A proline in a loop of the target, the flagellar assembly factor FliW from Micromonosporaceae, sits in the middle of the binding site, with a strand and a helix of a 93-residue minibinder gathered around it.

Target sequence: MPSVKTRSEKAVENAEMAAADLEIPVLEFVSPMPGFPGHRQFVLVRVHEEGVLYALTSVSDPDLRFLVVPPGPFFLNYEPEIDDESLSALGASESDAGNLAILLVVTAGDTAGSSTANLMAPIIVNESNRTACQLVLGGDWPIRAVLMPAA

Starting binder sequence: MLTFRIPKWEGEEVRVTVFVRDGRVYVQVPDFRIELPMSVEAFRSIKSEEEREEFRRYLRENLRKFFRRDRRLVNEVLEELLSDPESREWARR

The two are predicted to dock like this:
């Protein structure tokens, strides 16, 4: 018999199973994420059916996964500049401008309310050709920005 | 397509764009897209300056509600992940 898991753990496992059962899009990283050479293909798995939290999971190692969110609900003024070299590497053109997406890596804190997002190193996704890269920005963006505003 | 500047809850303005795609109405913030609960016909009927001002208010309220809901859901999921030692370990990476 399967063990009973938390709702969020079950959602992650179910989403990973759904990826295996349905042709879930694979993202090809045009360069490896810093610190993870050899991992170029990831799948983006929704953690909650109605939410914006995803698990970015390595195809070659399912235990290598990152929580990610889009910046909009959390950091509405987050408009990082993406240099021309990065755009070219992602195969982006002016006609593809609407298909670029940004994902921020989330690190859970001691509580959900102390969780942070890395605004210095966003993951840029070209949805039209399913490529991605993690871009390390040159500004003063925080590495650990608090994700949840105080109540 | 309509473009607005909307105050965030901390007073800064954000440029947003509203458009139609595949029979649905979306609002695009710089790096995020949200479907609005309105029909294409209702969106296309917005013509006068008075109607645009009403729509700006509607848009501001819906974005605020949407973001509160999304933040709440993410908080719930993170709390759930933190409650189990195995999921807590990878969530804190």
């Amino acid at each position: 018999m399967p063990s009973v898991k938390t709702r969020s753990e079950k959602a992650v496992e179910n989403a990973e199973m759904a990826a295996a059962d349905l042709e879930i899009p694979v993202l090809e990283f045009v360069s490896p994420m810093p610190g993870f050479p050899g991992h170029r293909q990831f799948v983006l798995v929704r953690v909650h059916e109605e939410g914006v939290l995803y698990a970015l999971t390595s195809v070659s190692d399912p235990d290598l996964r990152f929580l990610v969110v889009p910046p909009g609900p959390f950091f509405l003024n987050y408009e990082p500049e993406i240099d021309d070299e990065s755009l070219s590497a992602l195969g982006a053109s002016e006609s593809d401008a609407g298909n670029l997406a940004i994902l921020l890596v989330v690190t859970a804190g001691d509580t959900a309310g102390s969780s942070t997002a890395n605004l210095m190193a966003p993951i840029i996704v070209n949805e039209s050709n399913r490529t991605a890269c993690q871009l390390v920005l040159g500004g003063d963006w925080p590495i650990r920005a608090v994700l949840m505003p105080a109540a | 397509m309509l473009t607005f500047r909307i105050p965030k809850w901390e007073g800064e303005e954000v440029r947003v764009t509203v458009f139609v795609r595949d029979g649905r109405v979306y609002v695009q913030v710089p790096d995020f897209r949200i479907e609005l609960p309105m029909s294409v016909e209702a969106f296309r009927s917005i013509k006068s300056e008075e109607e645009r001002e009403e729509f700006r208010r509607y848009l501001r309220e819906n974005l605020r509600k949407f973001f509160r809901r999304d933040r709440r859901l993410v908080n719930e999921v993170l709390e759930e992940l933190l409650s189990d030692p195995e999921s807590r370990e990878w969530a804190r990476r």

All structures and outcomes here are computed, and no experiment supports them. In the starting model, binder F32, F67 and D70 surround that proline, target P73. The binder's second helix continues across target V47, L53, L67 and A112, and its third helix meets the target loop at A108 to D110. Each mutant is made from, and compared with, the parent sequence, meaning the best design so far.

R88->L in the third helix and R93->Y at the binder's C-terminus together give a far poorer predicted binder. In the parent, R88 only grazes target D110, and R93 grazes target D63, L64 and T107. Removing two positive charges near aspartates may be costly, but the mutant cannot be placed reliably and neither mutation can be singled out. Both are dropped.

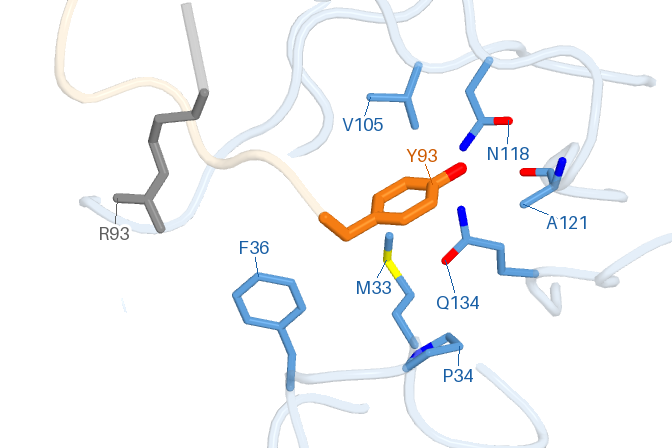
R93->Y, with the mutant laid onto the parent's pose, shows the old side chain in gray, the new one in orange and target residues including M33, P34 and F36 in blue. Each close-up shows one of several predicted models, with close polar atoms joined by dashes; a bond that most other predictions lack is treated as absent in the text.

L78->V, in the second helix, is predicted to diminish binding. The leucine rests against target A112, while the valine mutant has no dependable bound model. Valine is shorter and less suited to a helix, so lost reach or a less stable helix could be responsible. L78 stays.

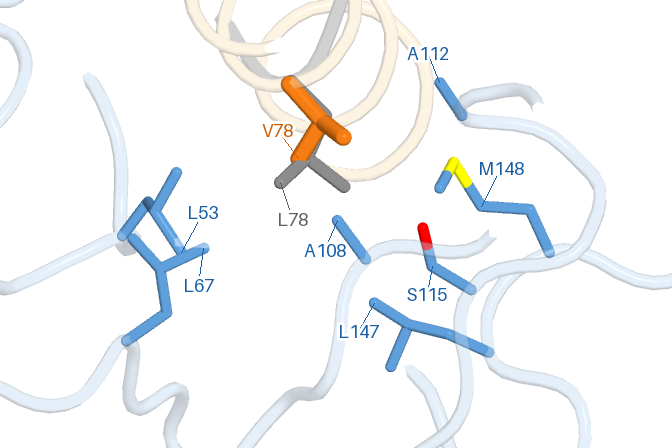
L78->V is shown with target L53, L67, A112 and M148.

V77->A, one residue earlier, is computed to be favorable. Valine touches target V47, H48 and L53, and alanine keeps the latter two. Nearby, binder L73 gains target G51, and binder V74 gains target V52 and V69. The smaller side chain, which also favors helices, may let this stretch settle closer to the target. This mutant becomes the parent sequence.

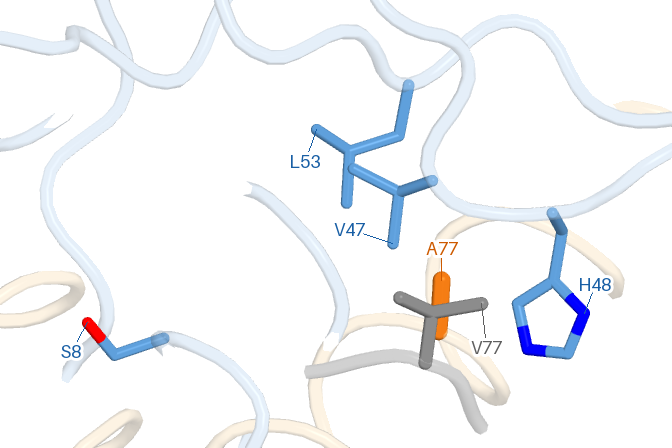
V77->A is shown with target S8, V47, H48 and L53.

N75->R, also in the second helix, leaves predicted binding about the same. Either side chain lies against target M148. Binder V74 loses its contact with that methionine and binder E79 lets go of target A112, with no evident net cost. The parent is unchanged.

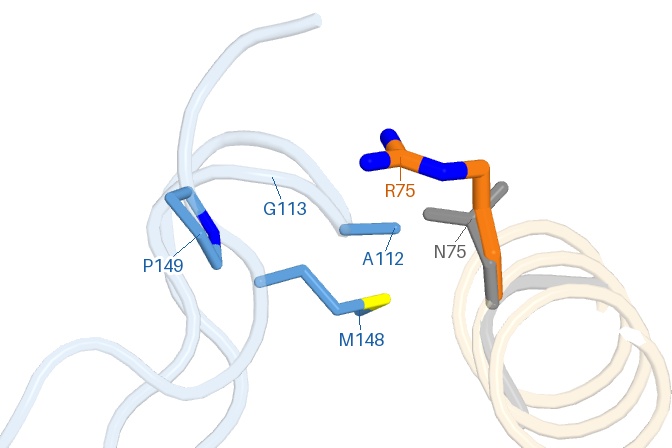
N75->R appears beside target A112, G113, M148 and P149.

E86->T, in the third helix, is predicted to be harmless but brings no gain. The glutamate's hydrogen bond to target S8 disappears, and threonine finds no lasting partner. Contacts from binder V74, A77 and R88 to target V69, L53 and D110, respectively, also lapse. The bond to S8 seems dispensable, and the mutation is not kept.

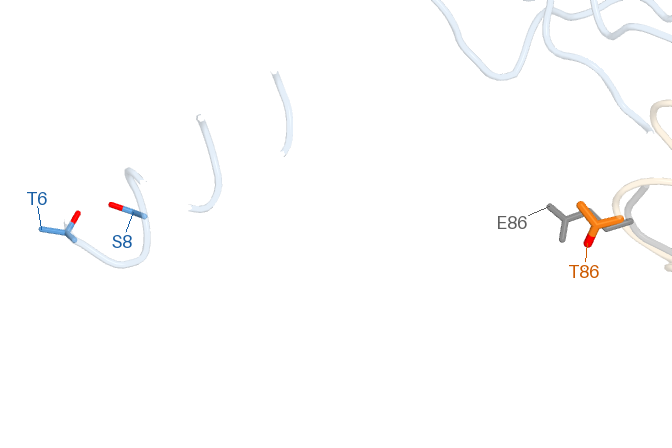
E86->T is shown with target T6 and S8.

E80->L, in the second helix, is computed to be neutral. Both residues merely brush target H48, so the added hydrophobic surface probably has little to bury itself against. A new contact between binder V14 and target L76 brings no clear benefit, and E80 remains.

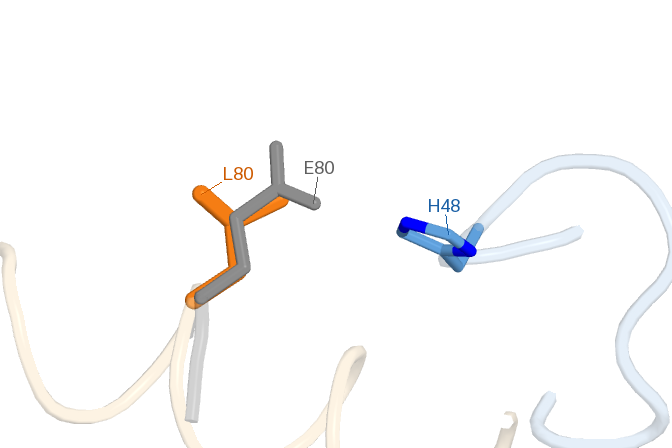
E80->L appears next to target H48.

The mutant combining E76->I in the second helix with A91->R in the third is a much poorer predicted binder. Binder E76 lies at the fringe, near target H48, whereas A91 makes a backbone hydrogen bond with target A108. A bulky arginine might disturb that close approach, but with two mutations and no trustworthy pose this is only a guess. Neither is retained.

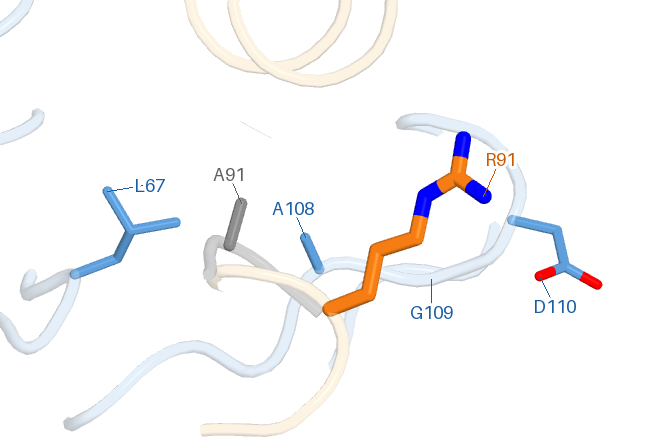
A91->R is shown with target L67, A108, G109 and D110.

D31->G, in the loop between the third and fourth strands, paired with N75->R, is predicted to boost binding. The aspartate leans on target P71, while glycine makes a backbone hydrogen bond with target I102. Position 75 still touches target M148, binder E79 again loses target A112, and binder V14 replaces W9 against target L76. Since N75->R alone is neutral in the same parent, glycine is the likely source of the gain, perhaps because its flexibility lets the two backbones meet. Both mutations enter the parent sequence.

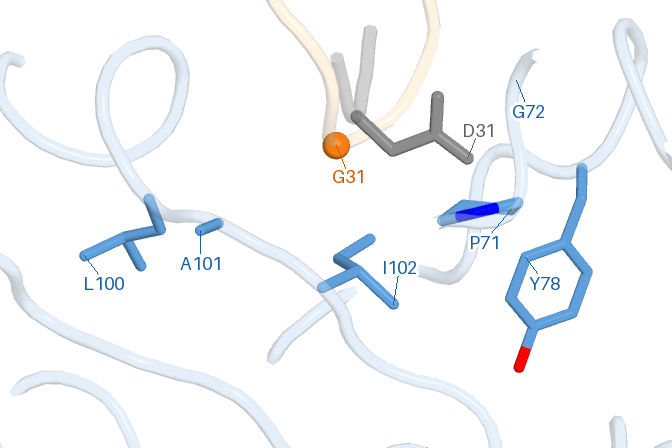
D31->G is shown among target P71, G72, Y78 and I102.

G31->L in that loop and L78->Q in the second helix are together predicted to be very harmful. In the parent, G31 bonds to the backbone of target I102, and L78 sits against target L53 and A112. No reliable complex emerges for the mutant. Leucine could restrict the loop and glutamine could put a polar amide into a hydrophobic patch, but their shares cannot be separated. The parent stands.

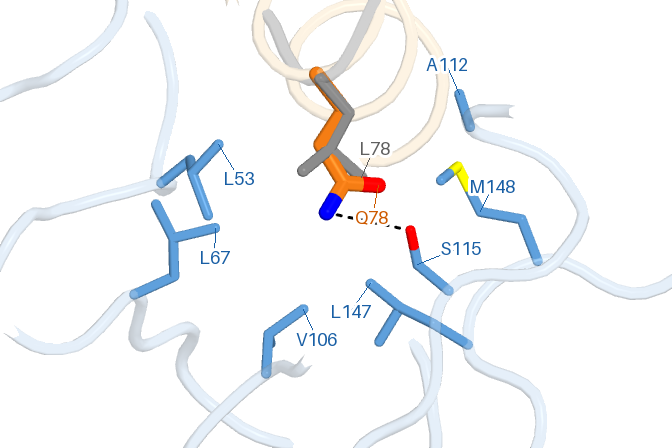
L78->Q appears with target L53, L67, V106 and A112.

With R15->H in the second strand and D70->L in the second helix, the mutant is a far better predicted binder. Position 15 goes from a marginal contact with target E79 to no stable contact. L70 meets target V52 and P73 just as the aspartate does, but covers these nonpolar residues without burying a charge, a plausible explanation that this pair alone cannot establish. Binder W9, R33 and P37 also pick up target L76, A20 and E16, respectively. Both mutations are carried forward.

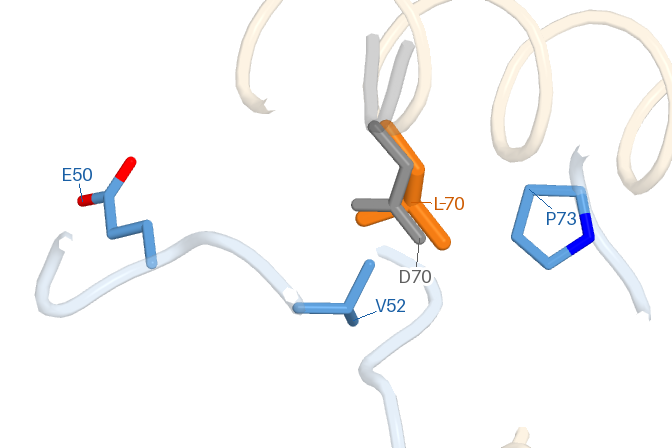
D70->L is shown with target E50, V52 and P73.

L70->Y and L73->M, a turn apart on the second helix, are computed to be unfavorable as a pair. Tyrosine keeps target V52 and P73 and adds P70 and F74, while position 73 shifts from target E50 and G51 to V52. Binder V29 and P30 gain contacts, but F32 loses target V52, R33 loses target A20, and R69 loses its salt bridge to target E50. The new side chains may crowd their neighbors around V52, so touching more of the target need not mean fitting it better. Both leucines stay.

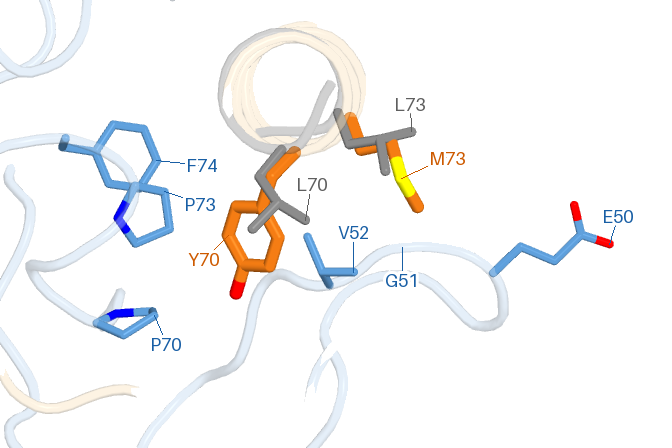
L70->Y and L73->M are shown with target E50, G51, V52, P70, P73 and F74.

F67->M, in the second helix, makes little difference to predicted binding. Methionine holds on to target G72 and P73 but lacks the ring's contact with target L76. Binder P30 moves from target E79 to P71 and G72, adding a backbone hydrogen bond, and binder F32 loses target V52. Gains and losses may cancel, and the parent keeps F67.

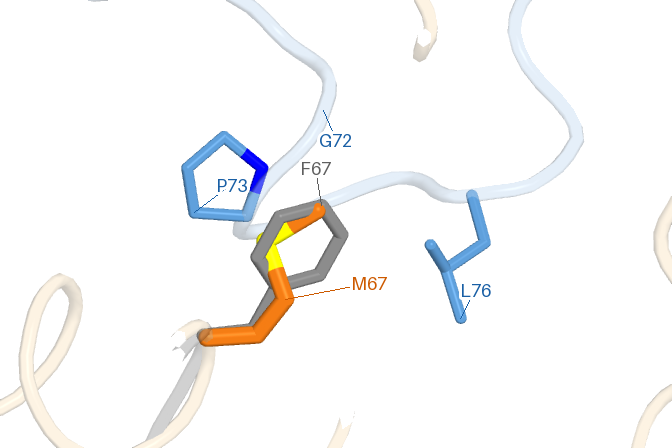
F67->M appears beside target G72, P73 and L76.

K8->L, in the first strand, is predicted to be helpful. In the current parent the lysine has no persistent partner, whereas leucine nestles against target L76. Binder E12 also settles onto L76 and gives up a hydrogen bond to target N77, while binder R71 loses its packing against target P73. Better nonpolar cover for the target's leucine probably outweighs these losses. The mutant is adopted as the parent sequence.

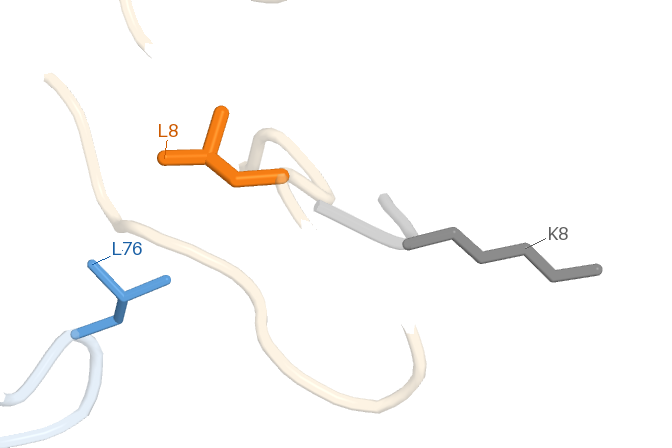
K8->L is shown with target L76, with the old binder laid onto the new pose.

H15->R, which restores the starting residue in the second strand, yields an equally good predicted binder, or nearly so. Histidine scarcely reaches target E79, while arginine forms a salt bridge with it, and binder Q28 loses its packing against target G98. The indifference of this position suggests that D70->L supplies the large gain seen when it arrives with R15->H. H15 is left in place.

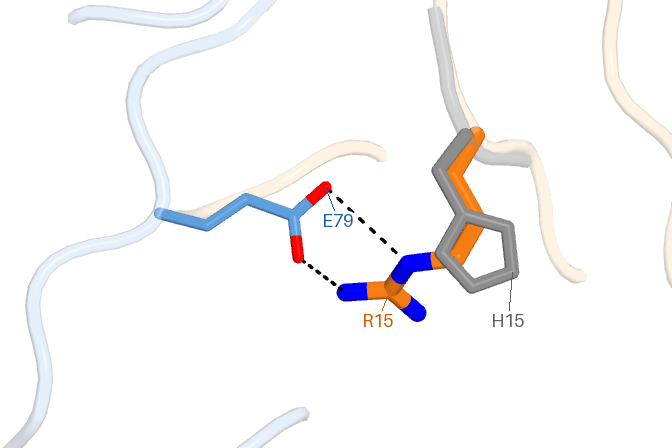
H15->R appears next to target E79.

L63->R and L81->F, far apart along the second helix, are predicted to diminish binding sharply. Both leucines have hydrophobic partners, target M17 for L63 and target V47 and L67 for L81. A charge beside the methionine or an oversized ring could each be disruptive, but the mutant's placement is too uncertain to tell. Neither mutation is kept.

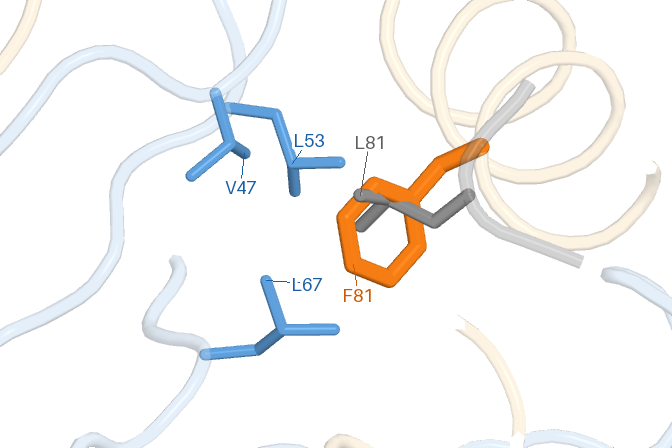
L81->F is shown with target V47, L53 and L67.

L73->K, in the second helix, is predicted to be harmless, with no advantage. Leucine's packing against target E50 and G51 gives way to a salt bridge with E50. Binder R69 leaves that glutamate for target E16 and the backbone of target M17, so E50 appears simply to exchange partners. The parent keeps L73.

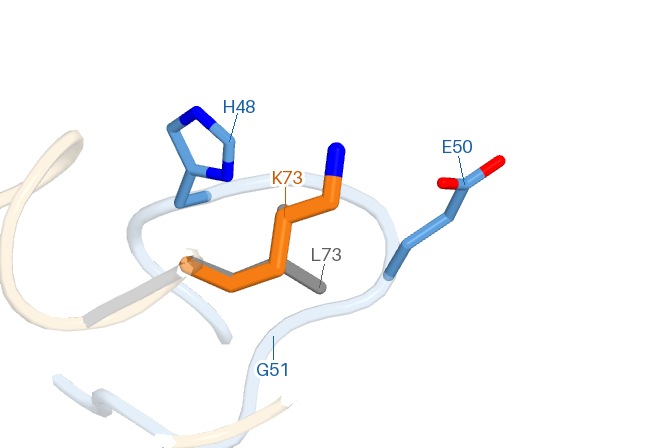
L73->K appears with target H48, E50 and G51.

The best design overall carries K8->L, R15->H, D31->G, D70->L, N75->R and V77->A. It is a far better predicted binder than the start, and its interface is modelled with confidence.

Final binder sequence: MLTFRIPLWEGEEVHVTVFVRDGRVYVQVPGFRIELPMSVEAFRSIKSEEEREEFRRYLRENLRKFFRRLRRLVREALEELLSDPESREWARR

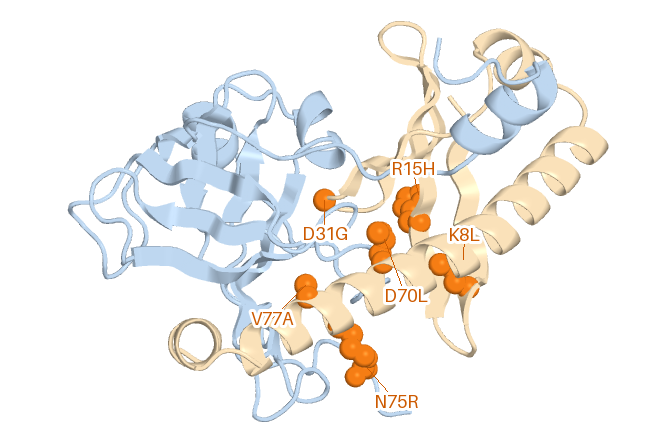
The whole final complex is shown with the target in pale blue, the binder in pale orange and the side chains that differ from the start as orange spheres.

Against this target, the predictions favor well-fitted hydrophobic cover for V52, P73 and L76. That means leucine at binder position 70, alongside F32 and either phenylalanine or methionine at 67, and leucine at position 8. They favor small residues where the chains seem to approach closely: glycine at 31, for a backbone bond to target I102, and alanine at 77, against target H48. Leucine is preferred to valine at 78, facing target L53 and A112. The best model also keeps binder L63 on target M17, L81 on target V47 and L67, and the backbone bond from A91 to target A108, although these positions are only mutated alongside others.

Binder positions 15, 73, 75, 80 and 86 each tolerate a single substitution, and new salt bridges at 15 or 73 add no predicted benefit. The combinations to avoid are tyrosine at 70 with methionine at 73, leucine at 31 with glutamine at 78, arginine at 63 with phenylalanine at 81, isoleucine at 76 with arginine at 91, and leucine and tyrosine in place of R88 and R93.